User: How can a nanobody grip a site that mixes greasy side chains, charged groups and exposed backbone? The target is a bacterial protein annotated as a large polyvalent protein associated domain-containing protein, possibly just one domain of it.

Target sequence: MTDQILSGIVCSVQLDDETKENSLVADFREGWSTVYIVKECENYYEFVNDQFPTCETQLNVTGDGPTPQKHATEDLQLMAEIMIHFMQTGMVYPDCTWEHTIH

Starting nanobody: QVQLQESGGGLVQPGGSLRLSCAASGSISGDAFVGWYRQVPGKERELVATIIPNGGTSFADSARGRFTISRGNAKNTVYLQMNNLKPEDTAVYYCWSLALGSGGSLTWGQGTQVTVSS

The two are predicted to dock like this:
């Protein structure tokens, strides 16, 4: 019953919407968070931090490689808003900025 | 699937305090996000307080410094302590839980009314 996902040892979360067609992936590490949403397999929406929208400082948020600070946040309330909105709608949270790419 | 029920709402004078409780039908996983939001009819909901799985807490600016959030020892209760209440805190308060397993599961309570009246 330990919270190892968010204890700083294992810090990655995947959520699916009700349709199972869309997914959100969030990572939490040492006070930083990042999130992206995949819609319909190939549409990726990556969170952009409005306070540092061009900052390329590299952080270790995912554990798998560097994350530019422009894609990370320390705002856990915003992370909760993003995750709840996704669970309710399958959509990106509209009150923040996203970079859309197609893979 | 956990079911949530709020209690502890009521009528209070400005400057007063209330403690809201959220009882779960079973244990709330330590891997869950839990929190409170509030809604005034005709306005968008406001997410007022959150506990993340590692125990960290976060608050909306409107609540910071006046509200605290905690989990009960038995892991089936979440509390919102509200101090120095103001008329603008009048709303229906809902607890919520986002369990992280199996692609996630979001659950809401039924709501409890808080009225702050001068």
């Amino acid at each position: 019953m330990t919270d190892q996902i968010l204890s700083g040892i294992v810090c990655s979360v995947q959520l699916d919407d009700e349709t199972k067609e869309n997914s959100l992936v969030a990572d939490f590490r040492e006070g930083w968070s990042t999130v992206y949403i995949v819609k319909e397999c190939e549409n990726y929406y990556e969170f952009v931090n409005d306070q540092f929208p061009t900052c390329e400082t590299q952080l270790n948020v995912t554990g798998d490689g560097p994350t530019p600070q422009k894609h990370a946040t320390e705002d856990l309330q915003l992370m909760a808003e993003i995750m709840i909105h996704f669970m309710q709608t399958g959509m990106v949270y509209p009150d923040c900025t996203w970079e859309h790419t197609i893979h | 699937q956990v079911q949530l029920q709020e209690s502890g709402g009521g009528l209070v004078q400005p400057g007063g305090s209330l403690r809201l409780s959220c009882a779960a039908s079973g244990s709330i996983s330590g891997d869950a996000f839990v929190g409170w939001y509030r809604q005034v009819p005709g306005k968008e909901r406001e997410l007022v307080a959150t506990i993340i799985p590692n125990g960290g807490t976060s608050f909306a600016d409107s609540a910071r410094g006046r509200f605290t959030i905690s989990r009960g020892n038995a892991k089936n209760t979440v509390y919102l302590q509200m101090n120095n209440l103001k008329p603008e805190d009048t709303a229906v308060y809902y607890c919520w839980s986002l369990a992280l397993g199996s692609g996630g599961s979001l659950t809401w309570g039924q709501g409890t009314q808080v009225t702050v009246s001068s």

Model: It has to bury the nonpolar surface while finding partners for the polar groups it takes out of water. Every structure and outcome here is a computational prediction, and none comes from an assay. Numbering is sequential along each chain, with no antibody scheme.

At the start, the binder's framework and CDR loops cover a target helix spanning L76 to Q88, while CDR1 and CDR3 also reach strand residues V13, L15, D16 and F28. Each step puts one mutation into the binder and is compared with the baseline, the best design so far.

User: What does F59->Y do in CDR2?

Model: It is predicted to be neutral, so the baseline stays. Either ring only grazes target Q77, and the added hydroxyl finds no steady partner. Binder S58 loses its hydrogen bond to the Q77 backbone without evident cost.

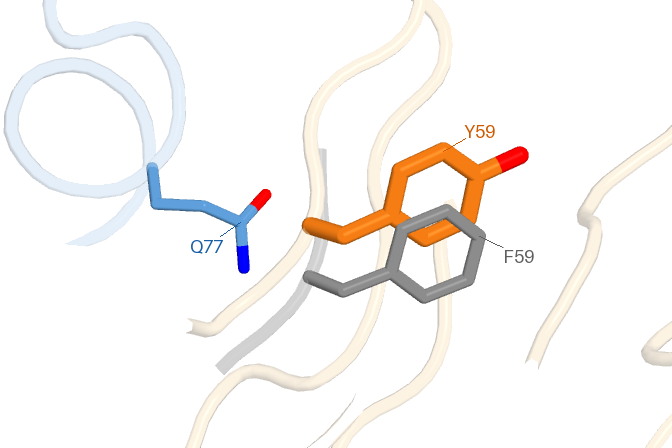
F59->Y near target Q77, with the old side chain gray, the new one orange and target residues blue. Each close-up shows one of several predicted models, with close polar atoms joined by dashes; some don't hold up in repeat predictions, and the text doesn't count them.

User: And P53->V, in the same loop?

Model: Predicted affinity is lower. Proline rests on target L6, whereas valine contacts C11, and binder L47 and S58 stop packing against target Q77. Proline's ring restrains the backbone, so it may help hold CDR2 in shape.

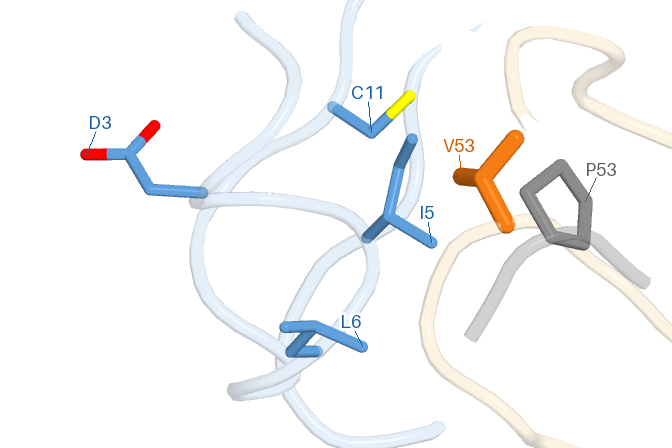
P53->V with target I5, L6 and C11.

User: How does S58->R fare?

Model: Predicted binding is about unchanged, and serine is kept. Serine touches target L76 and Q77 and hydrogen-bonds to the Q77 backbone; arginine retains only the Q77 packing. The binder shifts, losing the bond between its G103 and target D16, but its Y37 and R45 gain hydrogen bonds to the helix, which may compensate.

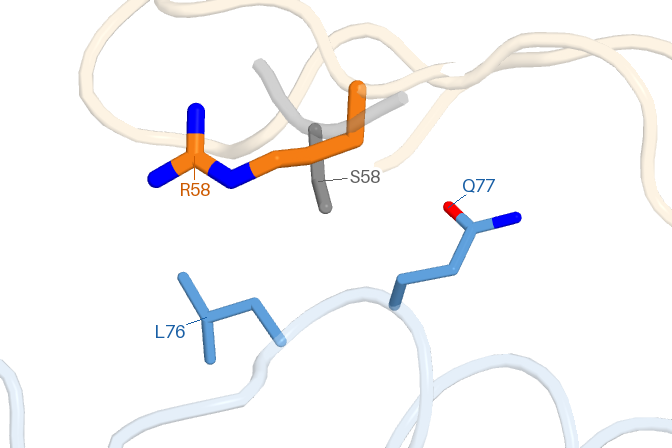
S58->R beside target L76 and Q77.

User: What about S58->N?

Model: That is a predicted loss. The pose moves, and asparagine merely brushes target L76 and Q77. Arginine also gives up serine's hydrogen bond, so the difference may be that asparagine loses the packing too and gains nothing elsewhere.

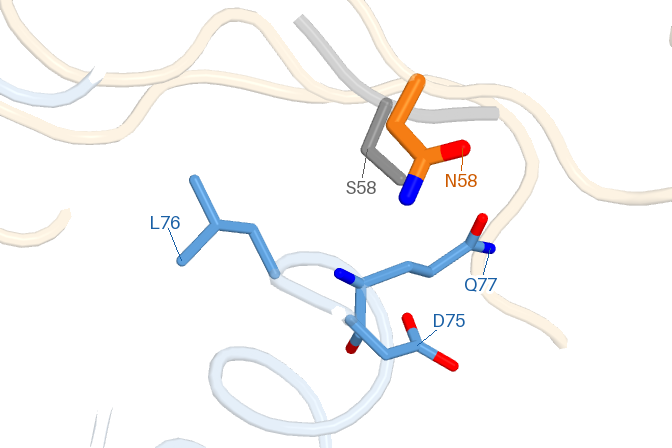
S58->N with target D75, L76 and Q77.

User: What happens with L100->R in CDR3?

Model: It is predicted to diminish binding. Arginine keeps leucine's contact with target V13 and adds a hydrogen bond to the S12 backbone. However, the binder moves, losing its bond to target D16 and some helix packing. A long, charged side chain probably suits this nonpolar spot less well.

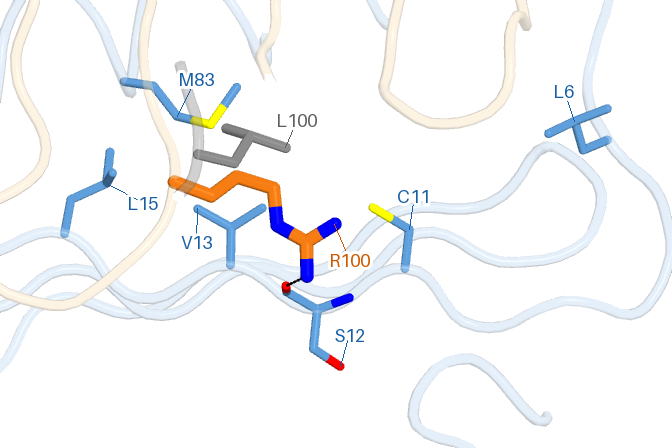
L100->R near target S12, V13 and L15.

User: And F33->Y in CDR1?

Model: The mutation is predicted to be deleterious. Tyrosine keeps phenylalanine's packing on target F28 and M83, adds A80, and hydrogen-bonds to the L76 backbone. Yet the pose shifts, separating binder S58 from target Q77 and binder L98 from target M87. Accommodating the hydroxyl seems to cost more than its bond returns.

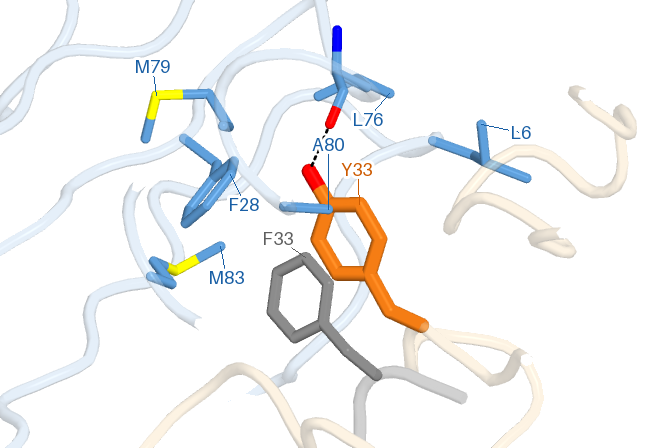
F33->Y among target F28, L76, A80 and M83.

User: Does G30->Y change anything?

Model: Predicted affinity stays about level, so glycine remains. Neither residue has a lasting target contact from this CDR1 position, although binder P53 picks up target C11. The ring apparently has nothing to bury itself against.

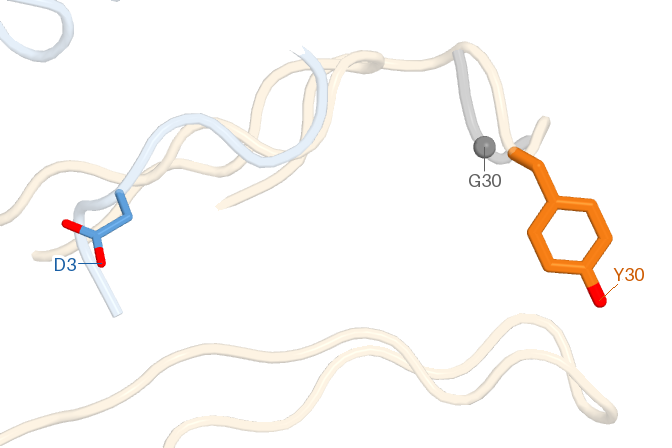
G30->Y with target D3.

User: What comes of I52->M in CDR2?

Model: It gives a predicted gain and becomes the baseline. Isoleucine contacts only target L76, while methionine also reaches F28, linking helix and strand. Its longer, unbranched chain plausibly fits further into this hydrophobic pocket. As the pose adjusts, binder F33 gains target V13 and binder W96 gains target A80, though some Q77 contacts go.

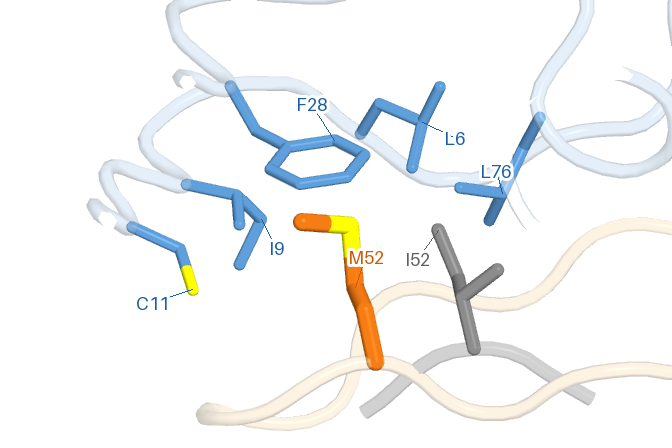
I52->M with target L6, I9, C11, F28 and L76.

User: With M52 in place, what does G104->A do?

Model: Binding is predicted to weaken. Both residues only skim target L15 and M87, but neighbouring binder G103 loses its backbone hydrogen bond with target D16. Glycine allows backbone angles that other residues resist, and this part of CDR3 may need them.

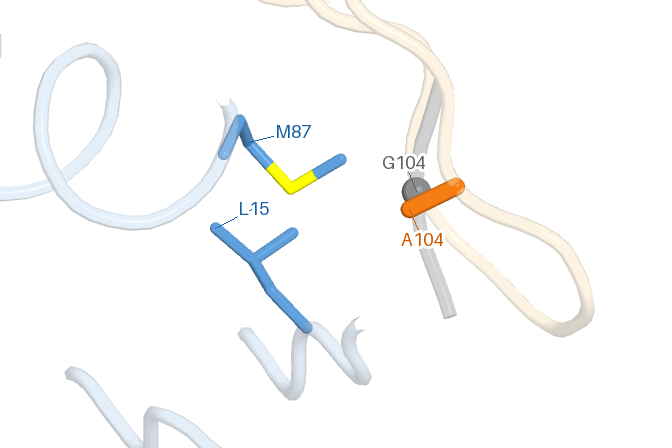
G104->A near target L15 and M87.

User: How about F33->H?

Model: The result is a large predicted loss. In the baseline, phenylalanine nestles among target C11, V13, F28 and M83. With histidine the binder adopts a different pose, and the residue lies against target I84. A smaller, polar ring is probably a poor match for that greasy cluster.

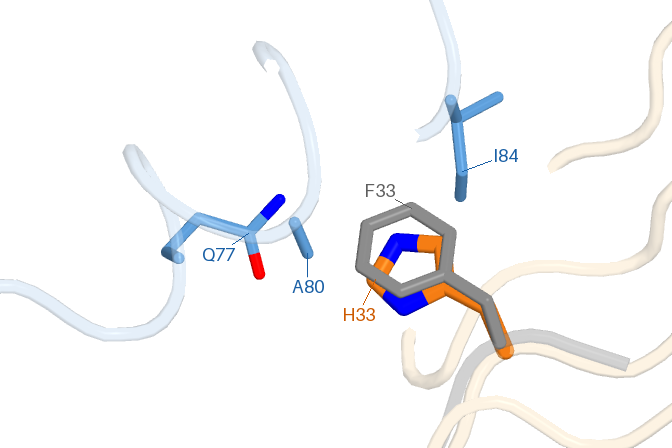
F33->H with target Q77, A80 and I84, the baseline binder overlaid on the variant's pose.

User: And G104->V?

Model: Predicted affinity is much lower. Glycine lies just within reach of target L15 and M87, but the valine variant has no reliable placement, so its contacts cannot be read. Taken with alanine, this suggests that the loop tolerates added bulk poorly here.

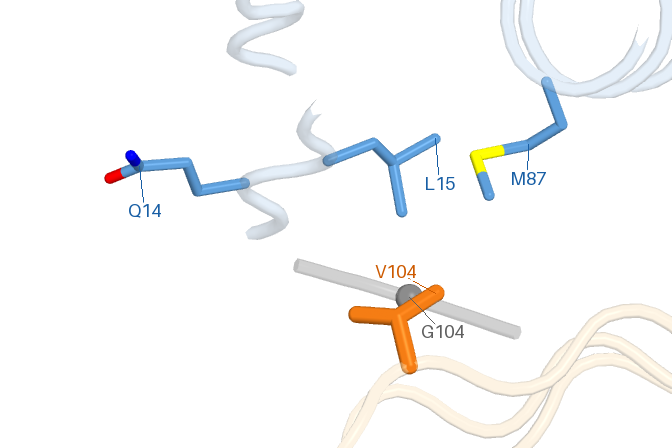
G104->V overlaid on the baseline pose, with target Q14, L15 and M87.

User: What does G103->A do next door?

Model: It is predicted to diminish binding sharply. Glycine pairs backbone to backbone with target D16, whereas alanine holds no steady contact. The binder shifts, and its F33 and M52 lose target V13 and F28. Since S58->R sheds the D16 bond without penalty, the harm probably involves loop shape and this wider loss of packing.

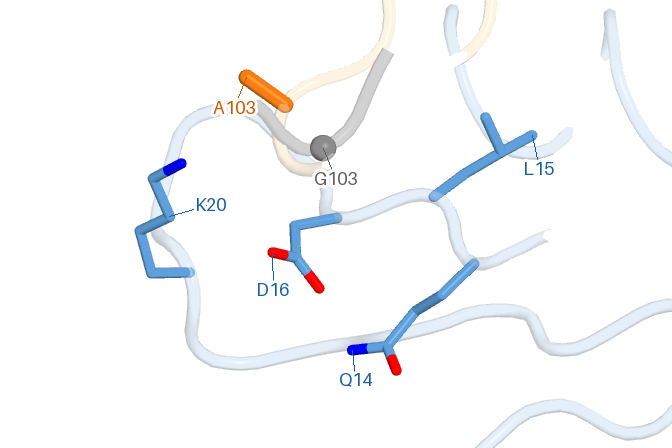
G103->A with target Q14, L15, D16 and K20.

User: What about T57->I in CDR2?

Model: It is predicted to be strongly deleterious. Threonine only grazes target Q4, and isoleucine has no stable partner. The pose moves, breaking binder L47's backbone bond to target Q77 and M52's contact with target F28. Threonine's own slight contact does not explain so large an effect.

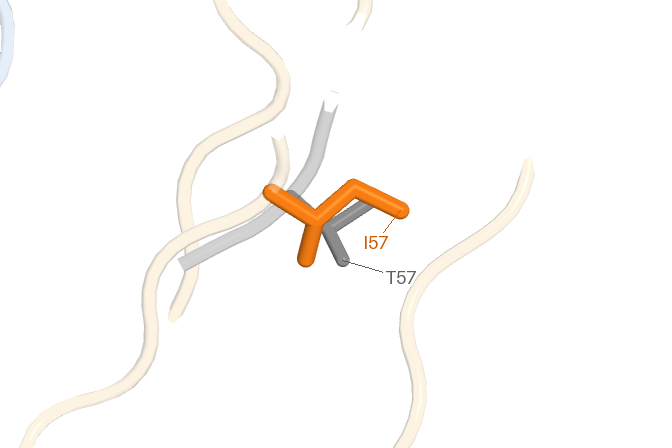
T57->I with the baseline binder overlaid on the variant's pose and no target residue close enough to draw.

User: How does T50->N compare?

Model: Predicted affinity falls steeply. Threonine in CDR2 hydrogen-bonds to target Q77, which asparagine hardly reaches. The binder repositions, gaining other bonds to the helix while its F33 and M52 lose target V13 and F28. Both side chains are polar, so threonine's particular reach and branching probably matter.

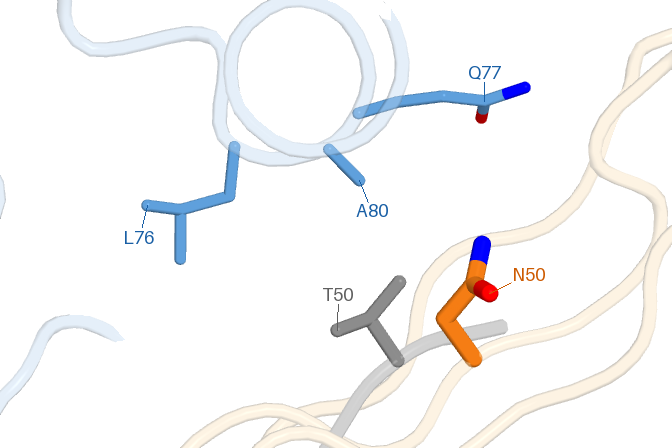
T50->N with target L76, Q77 and A80.

User: What follows from W96->A in CDR3?

Model: A large loss is predicted. Tryptophan covers target A80 and I84 on the helix, and alanine reaches neither. The pose shifts, and binder R45 loses its links to target E81 and Q88. Binder Y37 comes against I84, but apparently cannot replace the broad indole surface.

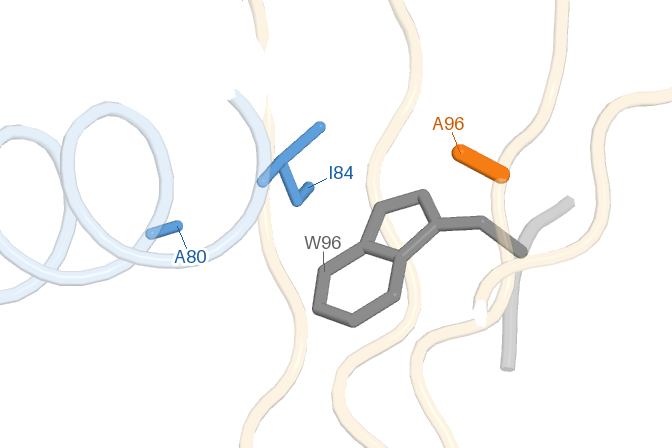
W96->A opposite target A80 and I84.

User: And F33->G?

Model: This is predicted to be highly deleterious. Removing the ring gives up its packing on target C11, V13, F28 and M83. The binder moves, and its T50, W96 and W108 each lose a helix contact. All three replacements at position 33 disturb the pose, suggesting that phenylalanine helps seat the whole interface.

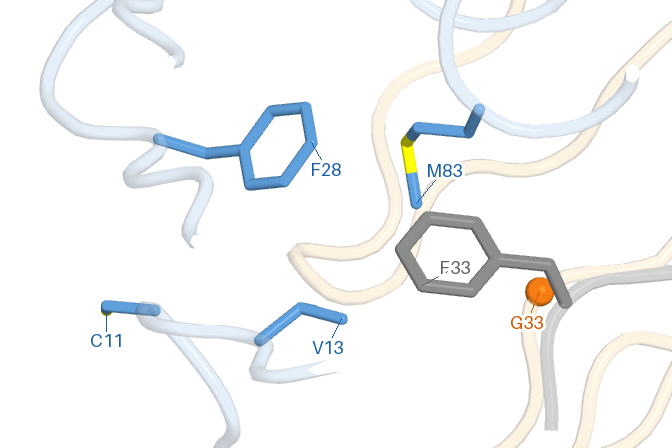
F33->G with target C11, V13, F28 and M83.

User: What does F59->K do?

Model: It is predicted to boost binding and is carried forward. Phenylalanine makes only glancing contact with target D3 and Q77. Lysine packs against D3 and forms a salt bridge with it, a charge pairing that neither phenylalanine nor tyrosine can offer. That plausibly drives the gain, even though helix contacts rearrange and binder R45 loses its salt bridge with target E81.

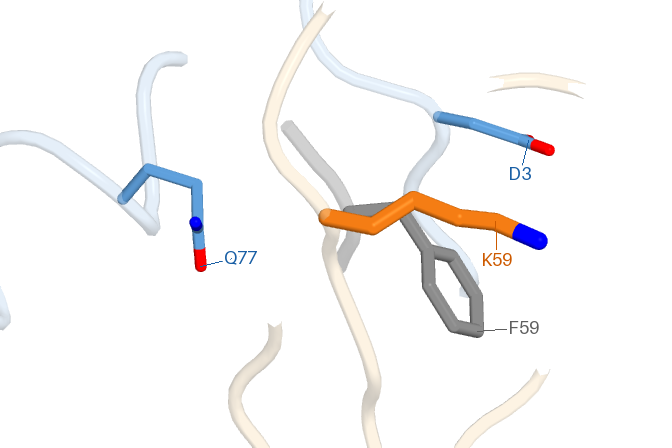
F59->K with target D3 and Q77.

User: On this baseline, how does T57->I fare?

Model: Predicted affinity is far lower. Here threonine forms a backbone-to-backbone hydrogen bond with target I5. Isoleucine loses it and just brushes D3, while binder P53 loses target C11. The mutation is also costly on the earlier baseline, which lacks that bond, so threonine may support the shape of CDR2 itself.

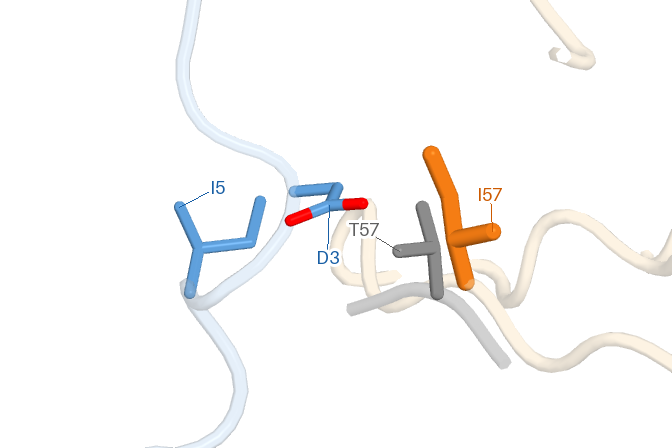
T57->I near target D3 and I5.

User: Which design comes out best overall?

Model: The one carrying I52->M/F59->K, whose predicted affinity is far higher than the starting design's and whose interface is modelled with confidence.

Final nanobody: QVQLQESGGGLVQPGGSLRLSCAASGSISGDAFVGWYRQVPGKERELVATIMPNGGTSKADSARGRFTISRGNAKNTVYLQMNNLKPEDTAVYYCWSLALGSGGSLTWGQGTQVTVSS

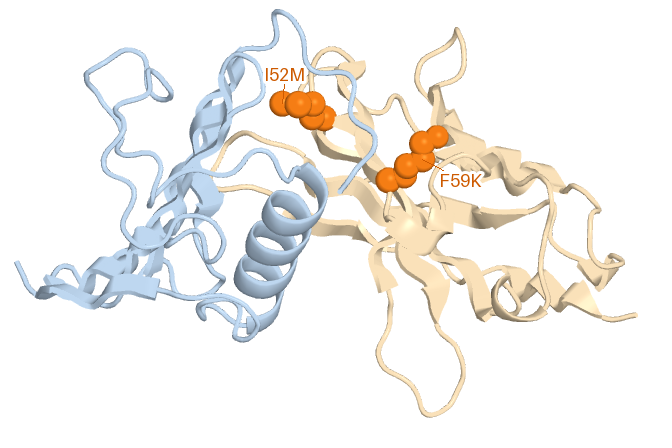
The final complex, with the target pale blue, the binder pale orange and the side chains at positions 52 and 59 as orange spheres.

User: So what does this target want from a binder?

Model: The predictions favor a hydrophobic core spanning the target's helix and strands. Binder position 33 calls for phenylalanine against target C11, V13, F28 and M83. Position 52 suits flexible methionine, which in the final model touches target L6, I9, F28 and L76. Position 96 needs a large side chain such as tryptophan over target I84, and leucine is preferred to arginine at 100. Binder L47, L98, L106 and W108 also line the helix, though no step tests them.

Around that core, the predictions favor well-placed polar groups: binder T50 hydrogen-bonding to target Q77, and a positive charge at 59 facing target D3. They also favor keeping binder P53, T57, G103 and G104, probably for loop shape.

The changes they disfavor are a smaller or more polar residue at 33, shrinking 96, asparagine at 50 or 58, isoleucine at 57, and added bulk at either CDR3 glycine. An extra hydrogen bond is not expected to help if the surrounding packing must give way to make it.